A binder to this site on a DUF2750 domain-containing protein from Exiguobacterium faces mixed chemistry. Aspartates, which are costly to bury without a partner, lie among hydrophobic side chains and the exposed backbone of a loop.

Target: MFINKEQSAEQAELFLETVLETGAVYGLSKFEQSGWTNCPSNQEESDVLLFFSSKSAAKALQTKEWADYHLIRLDLDLFMDGWLPNMIDDGLYCGLDWGPELVGLELDPENVLADLEGSHDSGAS

Starting nanobody: EVQLVESGGGLVQTGDSLRLSCAASGSDISDYFVAWFRQAPGKQRELVARVNSKGDTHYADFAKVRFTISRDTAKQTVYLQMSSLRPEDTAVYYCAVFDYGADYWGQGTQVTVSS

The two are predicted to dock like this:
């Protein structure tokens, strides 16, 4: 199976648009340190943390090894001011709205934050 | 499960100094990112300062001269030293911990700076 880079980029853009409208970011977690759903990065010796624009998108991954994980809602402001800055410091990547196949763009949190800040501050896209 | 309790807030005068404390229990916070946020009435919550597990710090522009974040891992406590306080620093101050499993927040401590 190939990754359709144009479709993956559109999916990431839709994620950003959606969370800016709703003010919420979703994920799955075990409620322990580093318990947020993640995958090994294909780029470096690091991990990709998985974030979702909706409850249903997050629930789609709530199977197999993640069946016991809890659905978590993050406020967008805390995502932008807490999670993304800390991920930048730790060299982690974002996977935005990946499907159950766990295939998608591994995004730099610095770029994700910049895109959110640009739209959030201006009130326009 | 991490529990956070802020303390050290109160009523002070312009120009005073104040030290806020955030005591953590339930796990070792030395591996966590810790931040102070504040929220004034009618305003959005904003970052004041954060410290990562390596001790690197970051400050909002309004804070980087007047405020210092520090961590005492032996006491499981994070501090925010505030000096040269101004009326615009009046807010509820919150401590938060980010462990890549969830966000943990204290209930906040009120700081009021009178002119």

All structures and outcomes here come from computational prediction, not measurement. Numbering is sequential along each chain and follows no antibody scheme. Each candidate is made from, and compared with, the best design so far, called the parent sequence.

## Candidate 1: Y100Q

Status of Y100Q: predicted affinity falls far below that of the parent sequence. In CDR3, Y100 lies against target L49, W83, M87 and L92, hydrogen-bonds to target D90, and pairs its backbone with target G35 and W36. Glutamine yields no reliable pose, perhaps because it neither fills the ring's space nor offers a compensating charge.

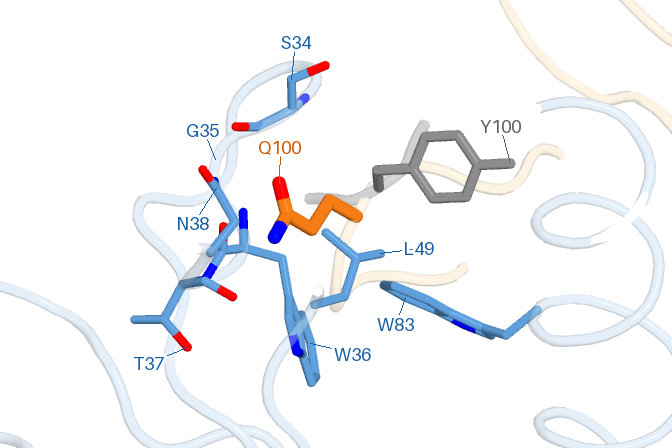
Y100Q overlaid on the earlier pose, with the old side chain gray, the new one orange, and target residues including W36, L49 and W83 blue. In every panel, a dashed line is a polar contact in that particular model; a bond that most other predictions lack is treated as absent in the text.

## Candidate 2: F33N, G101Q

Within the binder, F33N and G101Q sharply decrease predicted affinity. F33 in CDR1 rests on target N86, D89 and D90, while the G101 backbone in CDR3 hydrogen-bonds to target S29. The variant cannot be placed confidently, and either substitution could be responsible.

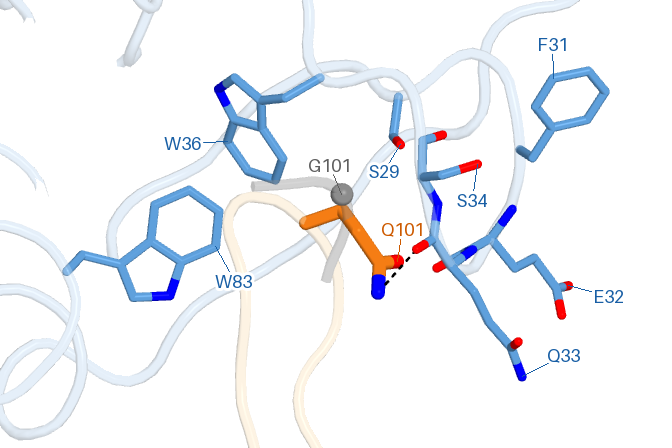
G101Q near target S29, F31 and W36.

## Candidate 3: F98E, D99T

With F98E and D99T introduced into CDR3, modelled affinity drops steeply. F98 covers target G82 and W83, and D99 pairs its backbone with target S34. The new pose is uncertain, but a carboxylate plausibly makes a poor replacement for a ring on this acidic helix.

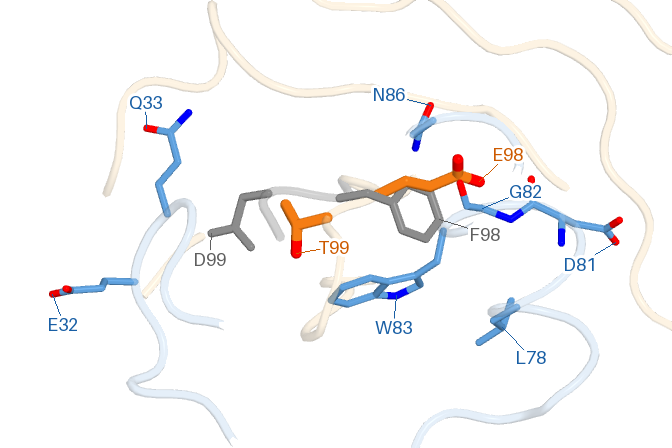
F98E and D99T overlaid on the earlier pose, near target Q33, G82 and W83.

## Candidate 4: F33H, A102S

Modelling F33H with A102S suggests better binding. H33 hydrogen-bonds to target N86 and D90, which phenylalanine could only lean on. In CDR2, R50 gains a hydrogen bond to target N86, and N52 to target D89. S102 in CDR3 touches target F31 as alanine did, so histidine seems the likelier contributor, though neither is isolated. Both enter the parent sequence.

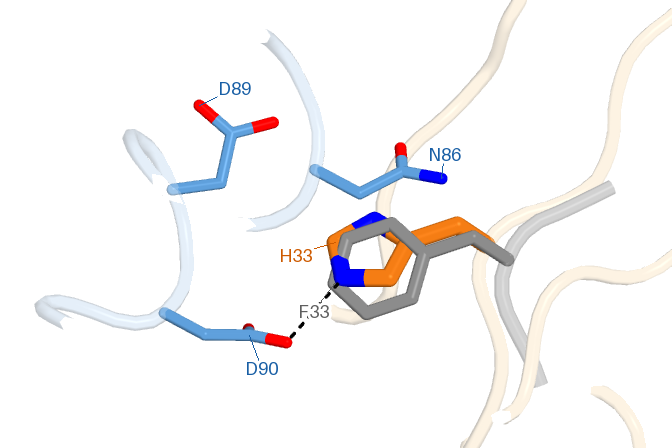
F33H beside target N86, D89 and D90.

## Candidate 5: R50N, D103Y

Status of R50N with D103Y: computed affinity is greatly diminished. R50 lies over target P85 and forms a salt bridge with target D89, while D103 in CDR3 touches target L78. No dependable pose emerges. Short, neutral asparagine cannot supply that bridge, though the bulky tyrosine may also matter.

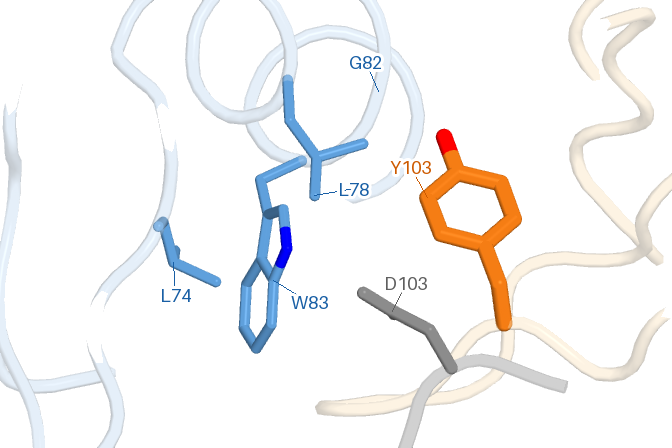
D103Y near target L74, L78 and W83.

## Candidate 6: Y32K, F98K

Together, Y32K and F98K strongly decrease expected affinity. Y32 in CDR1 hydrogen-bonds to target Q33, and F98 sits against target L78, G82 and W83. The variant's placement is unresolved. Positive charge apparently cannot make up for these rings, even on an acidic target.

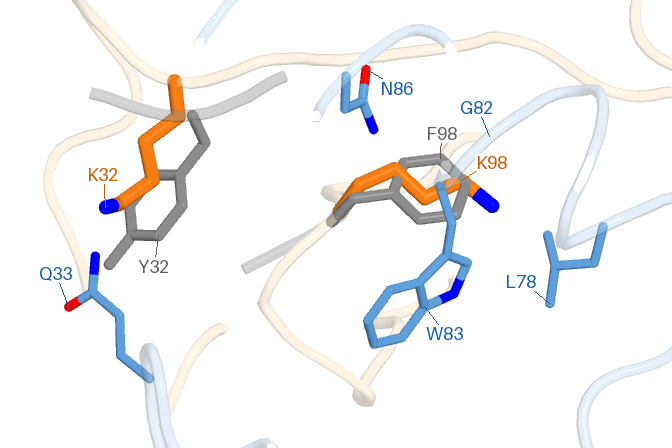
Y32K and F98K overlaid on the earlier pose, near target Q33, L78 and W83.

## Candidate 7: G101F

With G101F introduced, predicted affinity plunges. Glycine's backbone hydrogen-bonds to target S29, whereas phenylalanine gives no trustworthy pose. One reading is that a large ring has no room while neighbouring Y100 occupies its own site.

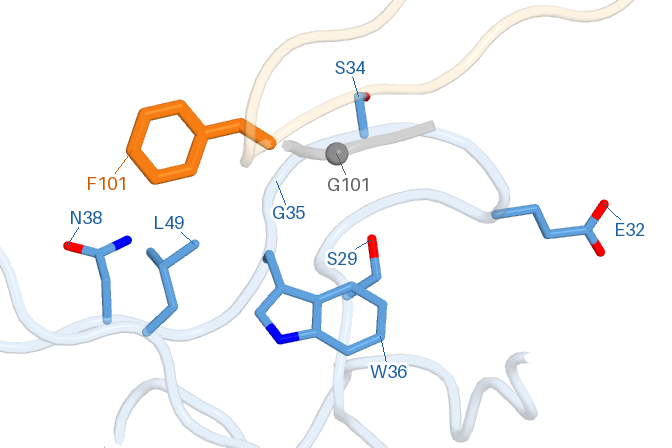
G101F near target S29, G35, W36 and L49.

## Candidate 8: H33L, Y100R

Modelling H33L with Y100R suggests roughly unchanged binding. The pose shifts, and R100 trades tyrosine's broad contacts and backbone pairing for a salt bridge with target D47. L33 touches target P85 and N86 without histidine's hydrogen bonds. Target D89 loses its bridge to binder R50 but bonds to binder S53. Gains and losses appear to cancel, and the parent sequence stays.

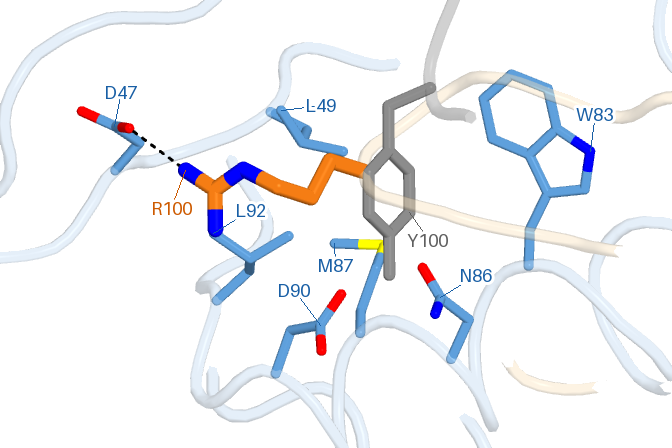
Y100R near target D47, D90 and L92.

## Candidate 9: R50H, D99S

Status of R50H with D99S: predicted affinity is much reduced. R50 engages target P85, N86 and D89, and D99 meets target Q33 and S34. Without a credible pose the cause is uncertain, but shorter, mostly neutral histidine is unlikely to preserve the salt bridge.

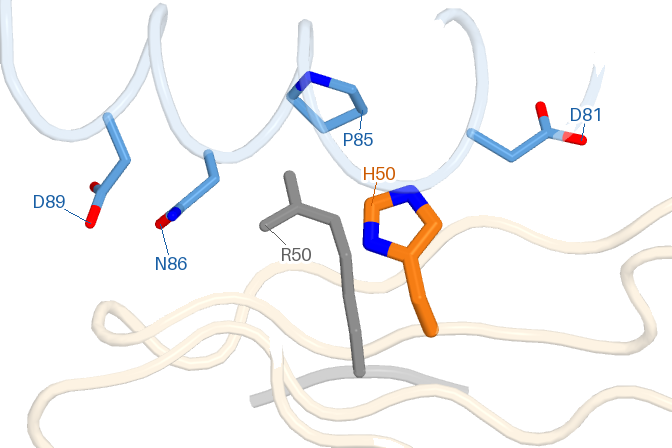
R50H near target P85, N86 and D89.

## Candidate 10: Y100R, G101F

Within the binder, Y100R and G101F together increase predicted affinity. In a shifted pose, F101 takes over the backbone pairing with target G35 and W36 and settles against target N38, D47 and L49. R100 forms a salt bridge with target D47 and hydrogen-bonds to the backbone of target D90. Binder D103 now pairs its backbone with target Q33.

G101F alone fares badly in the same parent sequence, so its effect depends on position 100. Arginine plausibly vacates the place beside the target loop that phenylalanine needs. Both substitutions are carried forward.

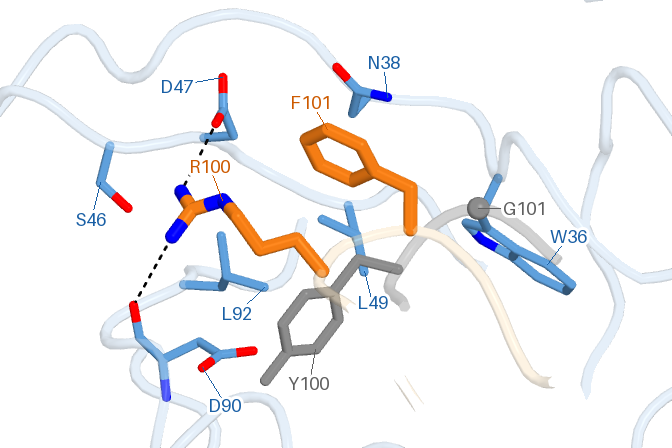
Y100R and G101F near target W36, D47, L49 and D90, with the old binder overlaid on the new pose.

## Candidate 11: R50K, N52D

With R50K and N52D introduced, computed affinity falls sharply. K50 keeps the salt bridge to target D89 and hydrogen-bonds to target N86. D52, however, puts a negative charge beside that same aspartate, where asparagine offered a hydrogen bond. Repulsion is the likelier cause, although lysine is not tested alone.

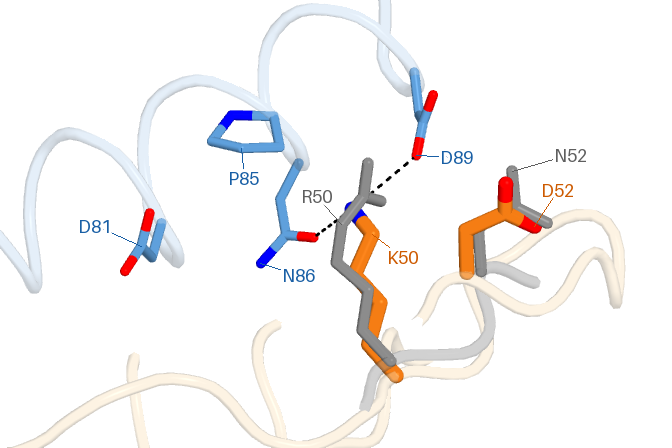
R50K and N52D near target N86 and D89.

## Candidate 12: H33F, R100Y

Modelling the reversions H33F and R100Y suggests far poorer binding. They remove the side chains that hydrogen-bond to target D90 and bridge to target D47, and no clear pose results. Y100 again sits beside F101, as in candidate 7, consistent with the rings competing for one site.

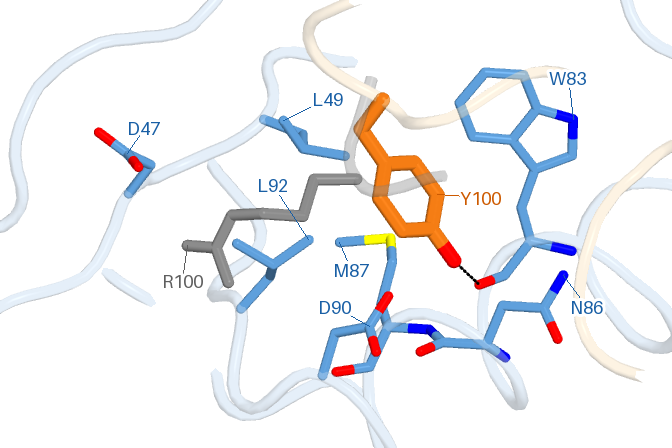
R100Y near target D47, L49 and D90.

## Candidate 13: D103S

Status of D103S: predicted affinity improves over the parent sequence. Serine keeps the backbone pairing with target Q33 and the contact with target W83. Framework W105 gains a backbone hydrogen bond to target Q33, while binder F98 loses touch with target W83. Shedding a negative charge near a hydrophobic patch on an acidic target may explain the gain. S103 is kept.

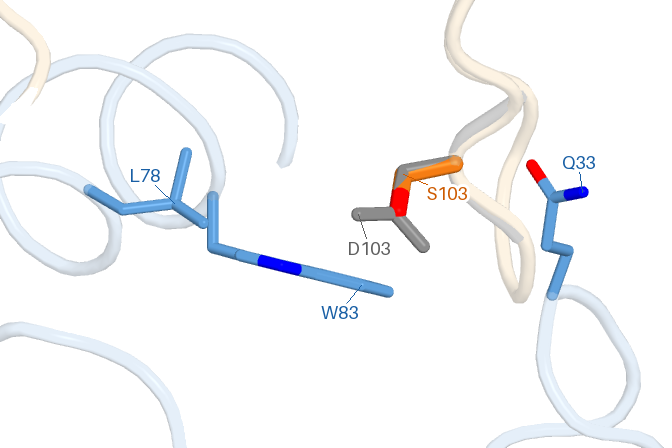
D103S near target Q33, L78 and W83.

## Candidate 14: R50W

On its own, R50W greatly decreases modelled affinity. Tryptophan still covers target P85 but loses the hydrogen bond to target N86 and the salt bridge to target D89. The pose shifts, and binder H33 and R100 lose their hydrogen bonds to target D90. Arginine's polar contacts appear to hold this region in place.

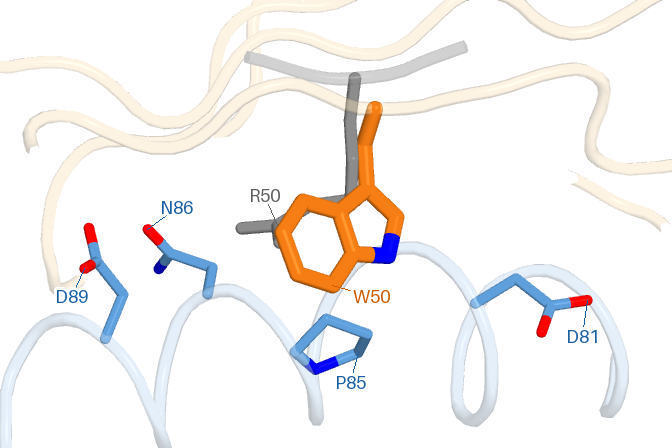
R50W near target P85, N86 and D89.

## Candidate 15: S102H, S103T

With S102H and S103T introduced, expected affinity drops heavily. H102 keeps serine's contact with target S34 and adds hydrogen bonds to target S34 and G35, while T103 retains the contacts of S103. Elsewhere, binder H33 loses target D90 and binder R50 its bridge to target D89. The larger side chains may disturb these distant interactions.

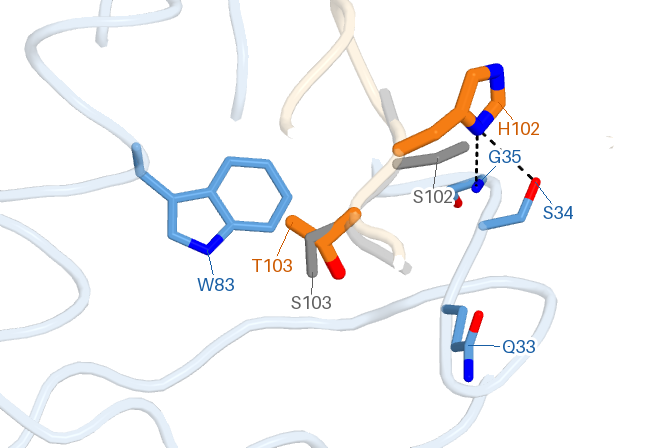
S102H and S103T near target Q33, S34, G35 and W83.

## Candidate 16: S103H, Y104E

Modelling S103H with Y104E suggests much weaker binding. H103 preserves serine's contacts. Y104 in CDR3 lies against target Q33 and S34, but glutamate only grazes the former, and binder W105 loses its backbone hydrogen bond there. The lost ring and added charge are plausible causes, though histidine may contribute.

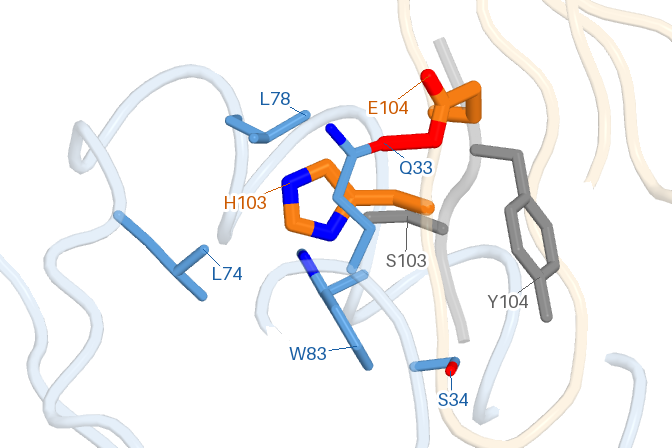
S103H and Y104E near target Q33, S34 and W83.

## The resulting design

Candidate 13 is the overall best, carrying F33H, Y100R, G101F, A102S and D103S. It is predicted to bind far better than the starting nanobody, with a confidently modelled interface.

Final sequence: EVQLVESGGGLVQTGDSLRLSCAASGSDISDYHVAWFRQAPGKQRELVARVNSKGDTHYADFAKVRFTISRDTAKQTVYLQMSSLRPEDTAVYYCAVFDRFSSYWGQGTQVTVSS

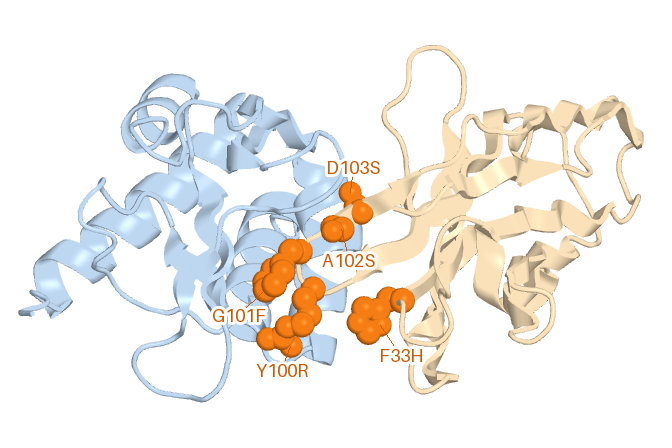
The final complex, with the target pale blue, the binder pale orange and the side chains that differ from the start as orange spheres.

The predictions favor polar partners for the target helix bearing N86, D89 and D90: a hydrogen-bonding histidine at binder position 33, a salt-bridging arginine at 50 and a neutral asparagine at 52. In CDR3, they favor R100 and F101 as a pair, with arginine reaching target D47 and phenylalanine lying on target L49 as its backbone pairs with the target loop. Small serines suit binder positions 102 and 103. Aromatic F98 and Y104 seem worth keeping, although they are replaced only alongside other substitutions. Framework F37 and W105 cover target L78 but remain untested.

The predictions disfavor acidic side chains near target D89 or W83, loss of the positive charge at binder position 50, and F101 next to Y100. Extra local hydrogen bonds appear to be a poor trade when the binder's contacts with target D89 and D90 are lost.